Nanobody substitutions against an archaeal CBS domain-containing protein

The surface this nanobody covers on its target, a CBS domain-containing protein from Archaea, is made mostly of loops and helical segments, with hydrophobic side chains lying beside charged ones. All structures and binding effects described here are predicted by computation and have not been measured in a laboratory.

Target sequence: MEIVLEDKKVKDVMTVEVISVNISHPISKVISILSTRDVSGVVVVDNVGDVVGIISAMDIFKLFDGDKKVKLNYYAEDVMTPYTITIMPGADLYEAGRLMLENGIHRLVVTESPLRKRPIGIISSTDIIKEIKNLI

Starting nanobody sequence: QVQLVETGGGLVQAGGSLRLSCATSGFTFRLNFVGWYRQAPGKERELVASILNPFNKEYADSVKGRFTISRDNAKNTISLEMNSLKPDDTAVYYCNIKSLLDLDDENWGQGTQVTVSS

The two are predicted to dock like this:
Amino acid sequence: MEIVLEDKKVKDVMTVEVISVNISHPISKVISILSTRDVSGVVVVDNVGDVVGIISAMDIFKLFDGDKKVKLNYYAEDVMTPYTITIMPGADLYEAGRLMLENGIHRLVVTESPLRKRPIGIISSTDIIKEIKNLI
Amino acid sequence: QVQLVETGGGLVQAGGSLRLSCATSGFTFRLNFVGWYRQAPGKERELVASILNPFNKEYADSVKGRFTISRDNAKNTISLEMNSLKPDDTAVYYCNIKSLLDLDDENWGQGTQVTVSS
């Protein structure tokens, strides 16, 4: 049995509600968002709204640095995983899965344009796996 | 105008330590990878260490555990602490700043010589 992923586009499975913070927002704001919103990550944008990174729970766990105290004197830009890799909404799920694998990441920020990197969605490895299950 | 000036190079015996410093002016560290590259005679320039933020650092395999990169935003300086130096670490060391937003927006220092003798 084989399945074909070319007919499923990133825009069809991505989370459209993108919650973002500015690079200078305190990490406490990001923690609040992750704890109270049903999102897998918070997108970090610069002052013109372009994606520069993402913060997930695993990024917050970087603050667990070994003395059992968690210092919160950080901004979003200090803790984020930087993003140089985005994906267009018209890309297929095979391409999205390959990008995640090749770069060792579990989420991609979907951007409206290669030149203007405004975030319009997030697609996760879980989103792709759910779609594969639906095709089998 | 961005300017990068390396200091701290010199001659050291194998097993010794050096601390390189890069003074920057006309520049802020926000959203920039800052780091150190080196080039030995007859070889290509290679990454030694890079830092974007406190939780995003990269080291060449050949220097892991021996070299530590840091930056001081208040002093506008980037440092490379080099311990357990080997003759193979002999090279010109260059400070580098590269924009996260535009990887072609890149600036280099003039370099400082590090020589490790047996």

Residues are numbered sequentially along each chain, without an antibody numbering scheme. At the start, the binder's CDR1 lies against the target's Ile23, Val52 and Glu77. CDR2 covers the target's stretch from Glu77 to Pro82, along with Lys62, Leu63 and Tyr74, while CDR3 meets its Val52 and Pro82. Each trial makes one or more substitutions in the incumbent, the best binder so far, and is judged against it.

1. What happens to binding of the target when the binder carries N53F? Predicted binding deteriorates sharply. The binder's Asn53, in CDR2, hydrogen-bonds to the target's backbone at Glu77, Asp78 and Met80 and rests against Asp78. A phenyl ring is bulkier and cannot make those bonds, which probably explains why the variant has no reliable modelled position on the target.

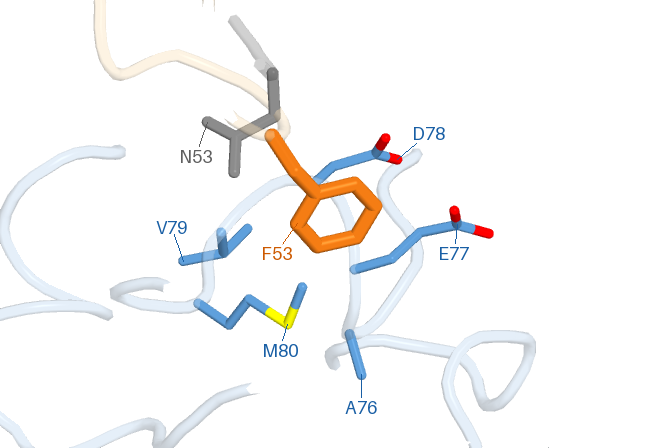
N53F near the target's Glu77, Asp78 and Met80, with the variant laid onto the earlier design's pose, the old side chain gray, the new one orange and target residues blue. The close-ups each come from a single predicted structure, whose polar contacts are dashed; the text counts only contacts that most of the models share.

2. Should P54T, F55L and L101F go into the affinity-maturation round together? No; they are predicted to undermine binding severely. In CDR2, Pro54 leans on the target's Asp78 and Phe55 sits among its Lys62, Leu63, Tyr74 and Val79. Leu101, in CDR3, only grazes the target's Asp46 and Val52. The variant cannot be placed with confidence. A looser loop and a lost ring are plausible causes, but this trial cannot separate them.

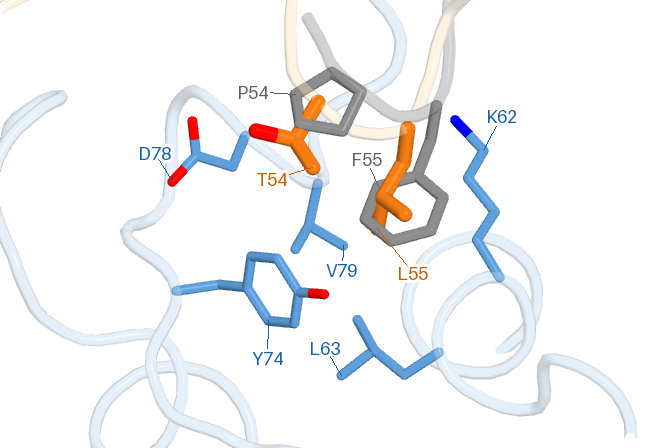
F55L and P54T with the target's Lys62, Leu63, Tyr74, Asp78 and Val79.

3. Is the R30A variant worse at binding than the incumbent? Yes, far worse in the prediction. The binder's Arg30, in CDR1, lies against the target's Ile23 and forms a salt bridge with its Glu77. Alanine offers that carboxylate neither a charge nor a side-chain hydrogen bond, and no dependable binding arrangement emerges. Glu77 may need a polar partner.

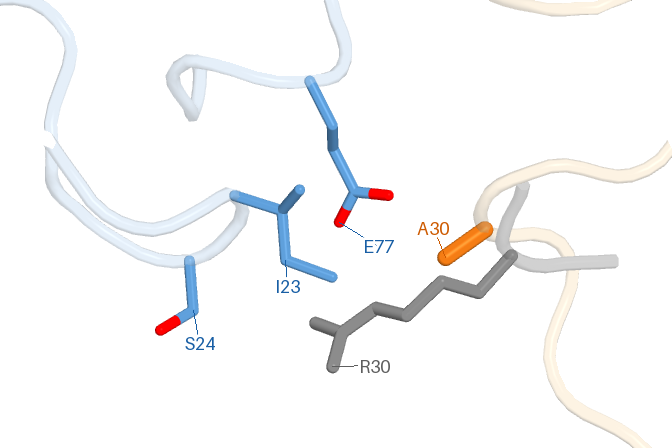
R30A with the target's Ile23, Ser24 and Glu77.

4. What happens to binding when the binder carries L31Y, F55L and L100I? It is expected to deteriorate greatly. Leu31 in CDR1 touches the target's Ile23 and Val52, Leu100 in CDR3 touches its Val52 and Pro82, and Phe55 occupies the patch around its Leu63. Hydrophobic contacts are thus reshaped in every CDR at once. With the variant's placement uncertain, no single substitution can be blamed.

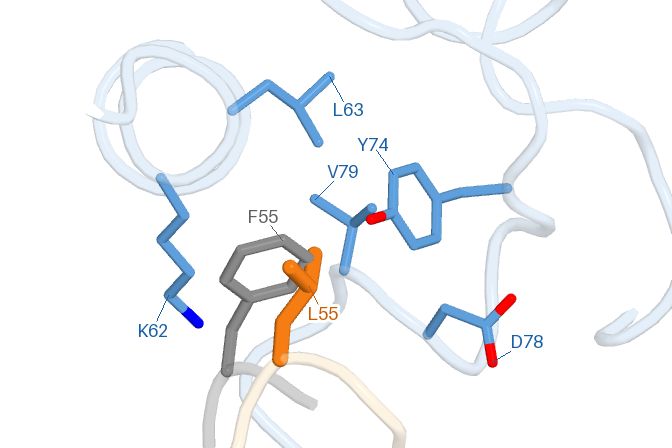
F55L with the target's Lys62, Leu63, Tyr74 and Val79.

5. Should N53T go into the affinity-maturation round? No; it seems, by computation, to undermine binding badly, leaving no trustworthy model of the complex. Threonine is small and polar, but its hydroxyl probably cannot reproduce the bonds from the binder's Asn53 amide to the target's backbone at Glu77, Asp78 and Met80. Geometry appears to matter as well as polarity.

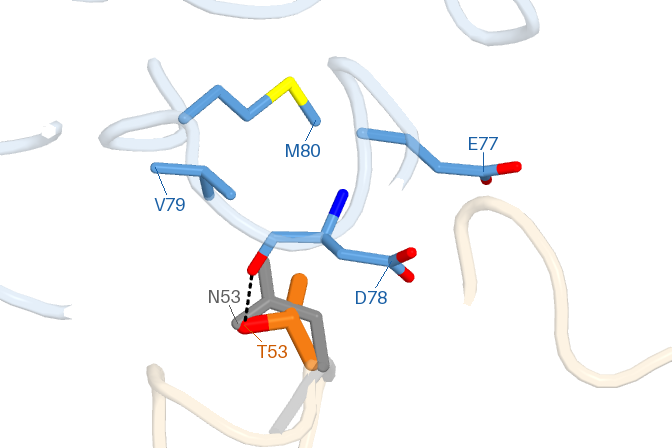
N53T with the target's Glu77, Asp78, Val79 and Met80.

6. Is the P54T variant worse at binding than the incumbent? Yes, it is predicted to be worse, and where it sits is uncertain. Besides touching the target's Asp78, the binder's Pro54 restricts the backbone between Asn53 and Phe55, so threonine may leave both neighbours less well positioned. The loss is smaller than in trial 2, suggesting that F55L, L101F or both add harm there.

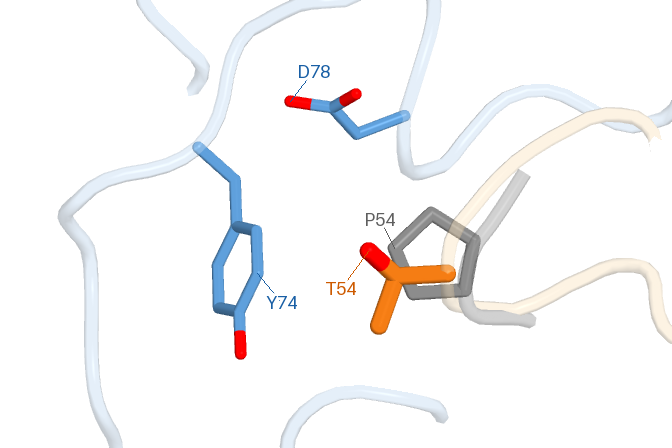
P54T with the target's Tyr74 and Asp78.

7. What happens to binding when the binder carries N56P? The prediction is a steep decline, with no settled position on the target. The binder's Asn56, in CDR2, rests against the target's Pro82. Proline removes both the side-chain amide and the backbone NH and constrains the chain, so it may distort the loop that carries Asn53 and Phe55.

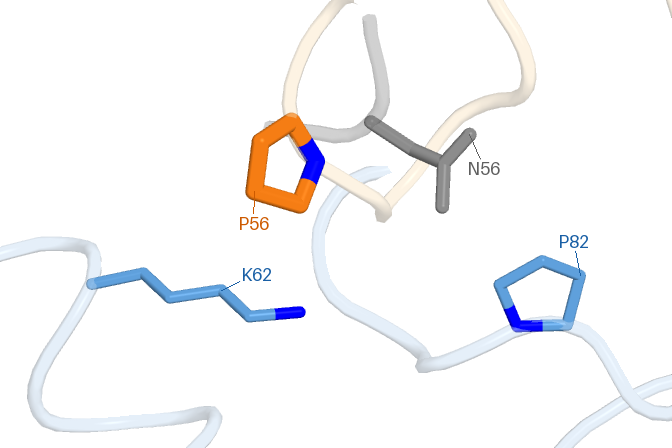
N56P near the target's Lys62 and Pro82, with the variant laid onto the earlier design's pose.

8. Should L31I, L52G and F55N go into the affinity-maturation round together? No; modelled binding suffers heavily, and the variant finds no convincing fit. The binder's Leu31 meets the target's Ile23 and Val52, its Leu52 meets Pro82, and its Phe55 meets the Leu63 patch. Glycine and asparagine strip much of the hydrophobic surface from CDR2, a likely cost, although the individual effects are not separated.

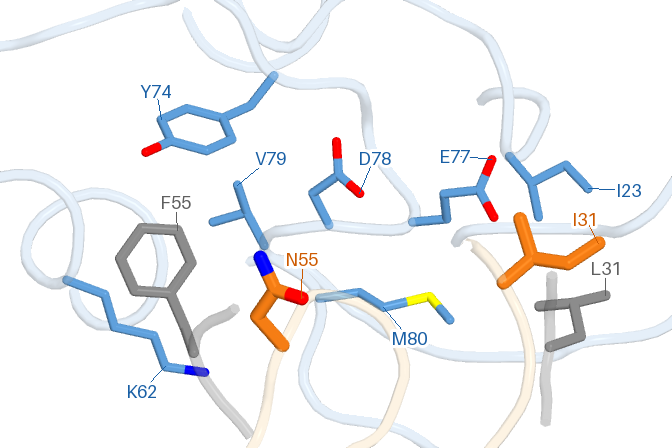
L31I and F55N near the target's Ile23, Lys62, Tyr74 and Val79, with the variant laid onto the earlier design's pose.

9. Is the L31I variant worse at binding than the incumbent? Yes, computed binding is worse, though the drop is smaller than in trial 8. Isoleucine is as large as leucine but branches next to the backbone, which may suit the space by the target's Ile23 and Val52 less well. The modelled complex is too uncertain to confirm this.

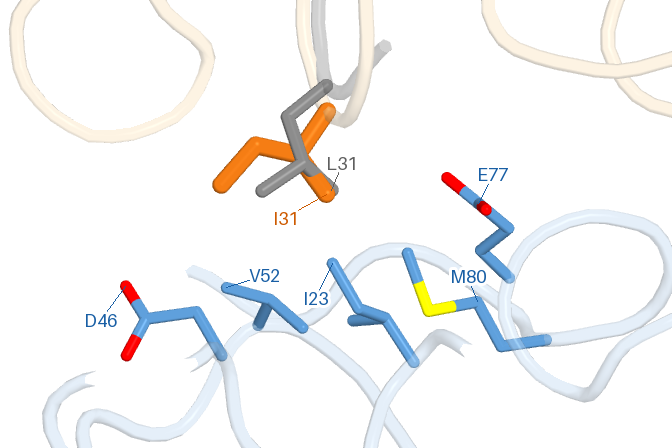
L31I with the target's Ile23, Val52 and Met80.

10. What happens to binding when the binder carries L52F? It probably improves, according to the prediction. The binder's Leu52, in CDR2, touches the target's Pro82, whereas Phe52 reaches Met80 as well. The broad ring plausibly covers these nonpolar residues more fully. The binder's Asn56 also gains hydrogen bonds to the target's Lys62 and Met80 backbone, although Leu31 loses touch with Ile23. L52F is carried forward.

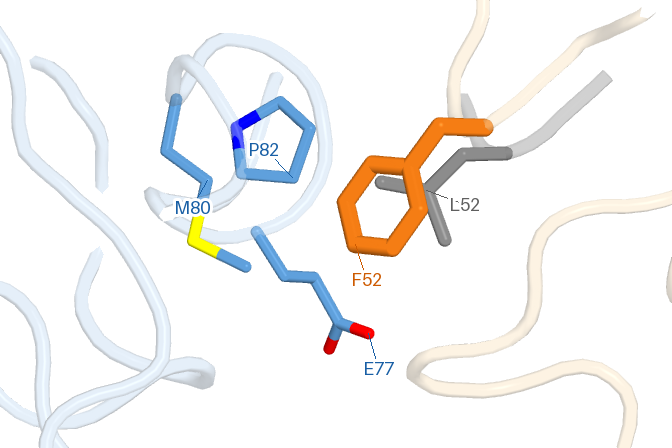
L52F with the target's Glu77, Met80 and Pro82.

11. Should D102N go into the affinity-maturation round? It is optional; predicted binding seems unaffected. Neither aspartate nor asparagine at this CDR3 position makes lasting contact with the target, which is probably why removing the charge matters little. The incumbent keeps Asp102.

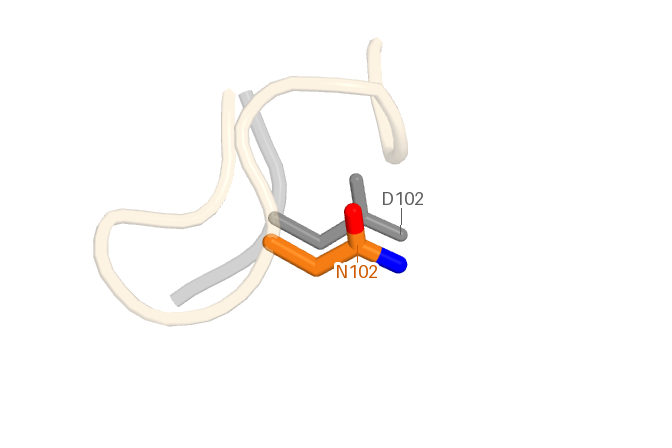
D102N, with no target residue close enough to be drawn.

12. Is the L100V variant worse at binding than the incumbent? No, it is predicted to be better. In the incumbent, Leu100 touches the target's Val52, Pro82 and Thr84, and valine gives up Thr84. However, the binder's Leu31 regains the target's Ile23, while Leu101 settles against Val52 and hydrogen-bonds through its backbone to Lys117. The shorter side chain may let CDR3 sit closer. L100V joins L52F in the incumbent.

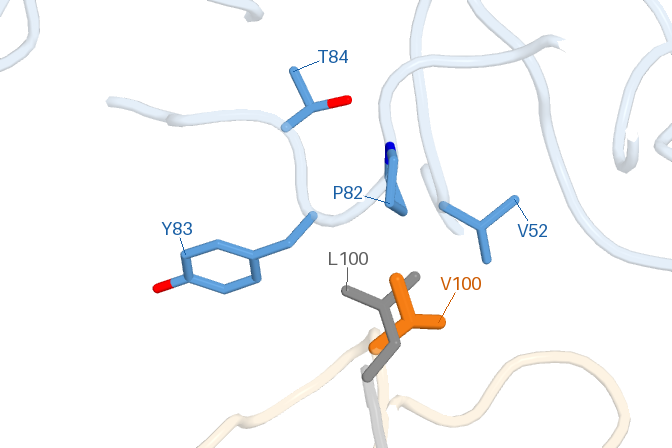
L100V with the target's Val52, Pro82 and Thr84.

13. What happens to binding when the binder carries R30S, L101K and D102N? Modelled binding improves, and all three are carried forward. Ser30 gives up arginine's contacts with the target's Ile23 and Ser24 and replaces the Glu77 salt bridge with a hydrogen bond, which alanine cannot do. Lys101 keeps leucine's contacts with the target's Val52 and Lys117, lies against Asp50, and adds salt bridges to Asp46 and Asp50. Asn102 just brushes the target's Lys117, and Asn56 gains a hydrogen bond to its Val79 backbone. Lysine's charge suits the acidic patch, but the credit belongs to the set.

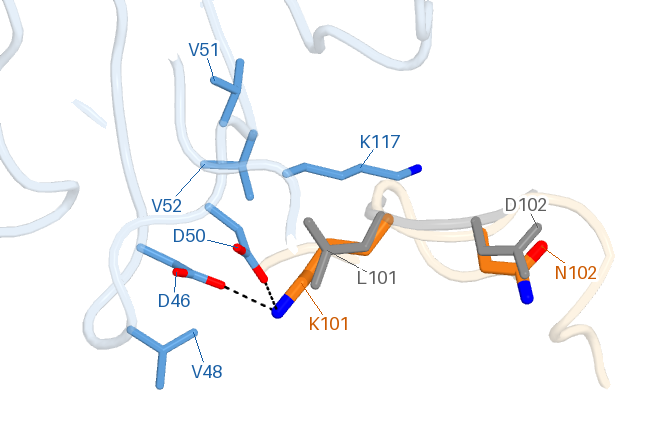
L101K and D102N with the target's Asp46, Asp50, Val52 and Lys117.

14. Should S30G, F55I and L103F go into the affinity-maturation round together? No; they are expected to weaken binding greatly. Gly30 loses the hydrogen bond to the target's Glu77. Ile55 keeps the target's Lys62 and Val79 but no longer reaches Leu63 or Tyr74. In CDR3, Phe103 loses leucine's contact with the target's Thr84. Elsewhere, the binder's Leu31, Phe33 and Asn56 lose their links to Ile23, Thr84 and the Val79 backbone, respectively. Any of these losses could contribute.

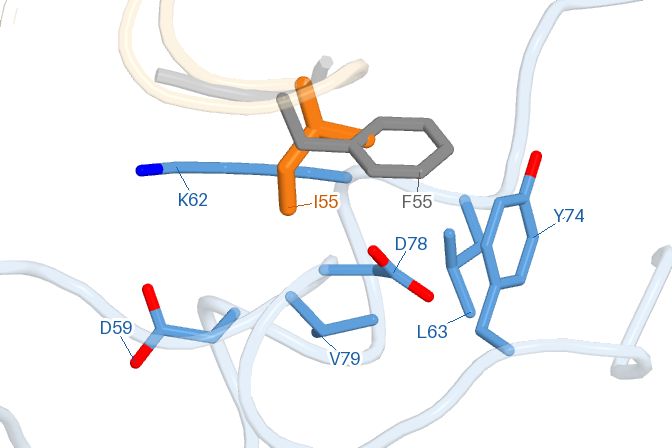
F55I with the target's Lys62, Leu63, Tyr74 and Val79.

15. Is the L103T variant worse at binding than the incumbent? No, they are comparable in the prediction. Threonine rests against the target's Thr84 just as leucine does, so this contact seems not to require a large hydrophobic side chain. The incumbent retains Leu103.

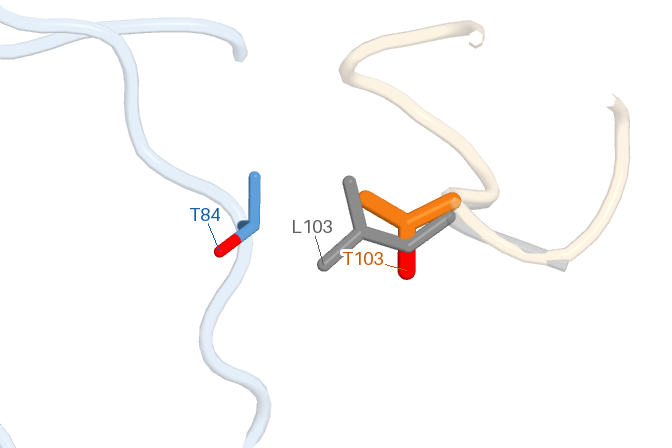
L103T with the target's Thr84.

16. What happens to binding when the binder carries S30K, N53Y and P54A? Computed binding falls steeply, and the variant cannot be reliably positioned. Lysine could in principle pair with the target's Glu77 in place of Ser30. Tyrosine, however, removes the amide that grips the target's backbone, and alanine replaces the rigid proline beside its Asp78. Earlier single substitutions make positions 53 and 54 the likelier culprits, without isolating either here.

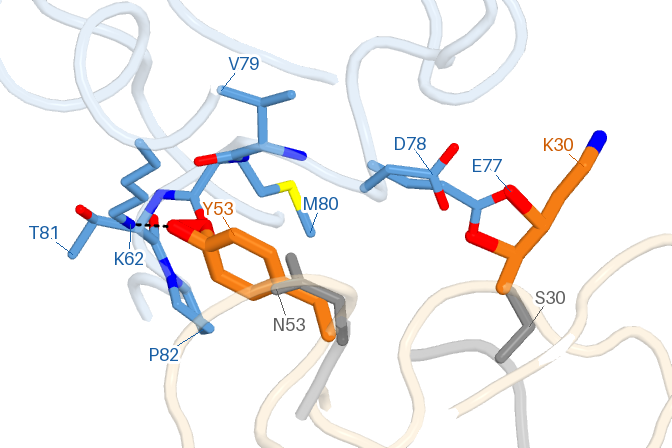
N53Y and S30K with the target's Glu77, Asp78, Val79 and Met80.

17. Should L31V, F52M and V100I go into the affinity-maturation round together? No; the prediction has them undermining binding severely. Val31 keeps the target's Ile23 and Val52 and adds Met80. Met52 touches the target's Met80 and Pro82 as phenylalanine does, and Ile100 adds Thr84 to Val52 and Pro82. The substituted residues' contacts therefore do not explain the result. The cost may lie elsewhere, since the binder's Phe33 leaves the target's Thr84 and Asn56 loses its hydrogen bonds to Lys62 and the Val79 backbone.

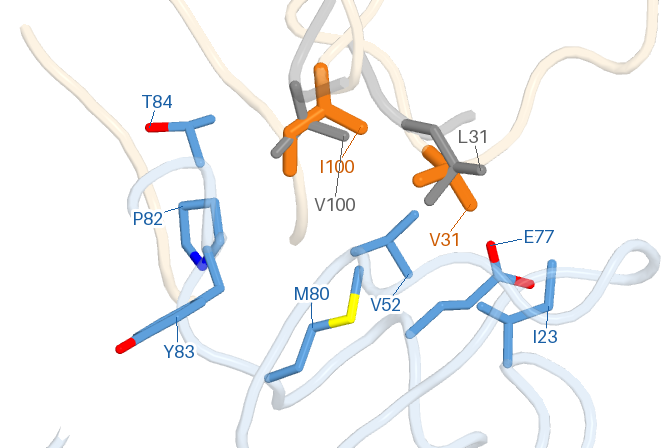
V100I and L31V with the target's Ile23, Val52, Met80, Pro82 and Thr84.

18. Is the N53R variant worse at binding than the incumbent? Yes, it is predicted to be much worse. Arg53 forms salt bridges with the target's Glu77 and Asp78 but gives up asparagine's bonds to the target backbone. The binder's Ser30, Leu31 and Phe33 lose Glu77, Val52 and Thr84, respectively, while Phe33 and Leu103 pick up the target's Tyr83. The long side chain appears to shift the binder, and matching charges does not make up for it.

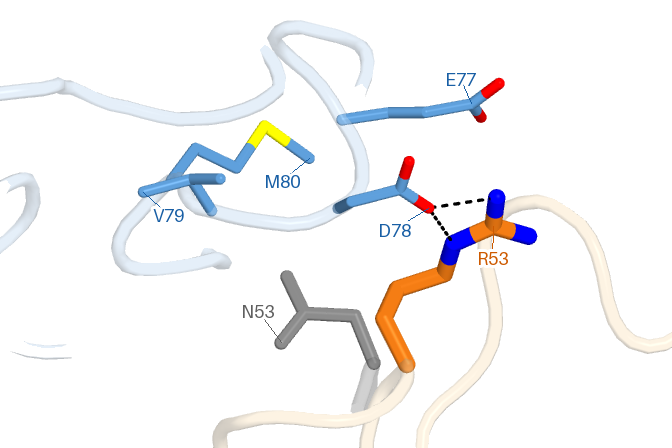
N53R with the target's Glu77, Asp78, Val79 and Met80.

The best design overall comes from trial 13 and carries R30S, L52F, L100V, L101K and D102N. It is predicted to bind far better than the starting nanobody, with a confidently modelled interface.

Final nanobody sequence: QVQLVETGGGLVQAGGSLRLSCATSGFTFSLNFVGWYRQAPGKERELVASIFNPFNKEYADSVKGRFTISRDNAKNTISLEMNSLKPDDTAVYYCNIKSVKNLDDENWGQGTQVTVSS

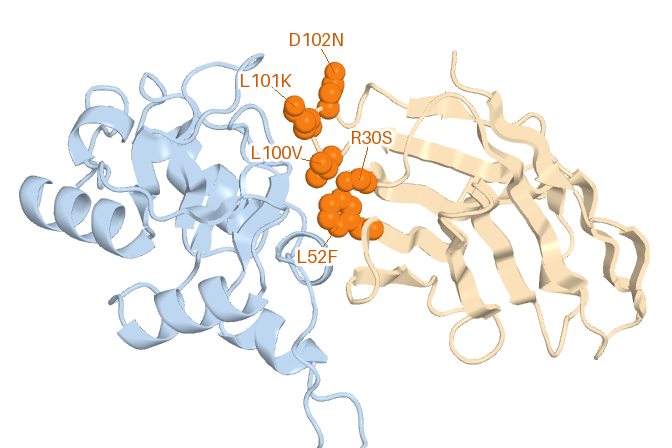
The whole final complex, with the target pale blue, the binder pale orange and the side chains that differ from the start shown as orange spheres.

The predictions favor a binder built around CDR2. Asn53 supplies a compact amide for the target's backbone at Glu77, Asp78 and Met80, with Pro54 beside it and Asn56 bonding to the target's Lys62, Val79 and Met80. Phenylalanine at binder position 52 covers the target's Met80 and Pro82. Phe55 spans its Lys62, Leu63, Tyr74 and Val79, though the support for that ring comes only from combined substitutions.

Around this core, the predictions favor leucine at binder position 31 for the target's Ile23 and Val52, and the smaller valine at 100 for its Val52 and Pro82. A hydrogen-bond donor at 30 for the target's Glu77 and a lysine at 101 for its Asp46 and Asp50 are favored as a combination. Binder position 102 tolerates aspartate or asparagine, and 103 tolerates leucine or threonine. The changes to avoid are replacing Asn53, loosening the loop at Pro54, putting proline at 56 or isoleucine at 31, and leaving the target's Glu77 without a polar partner.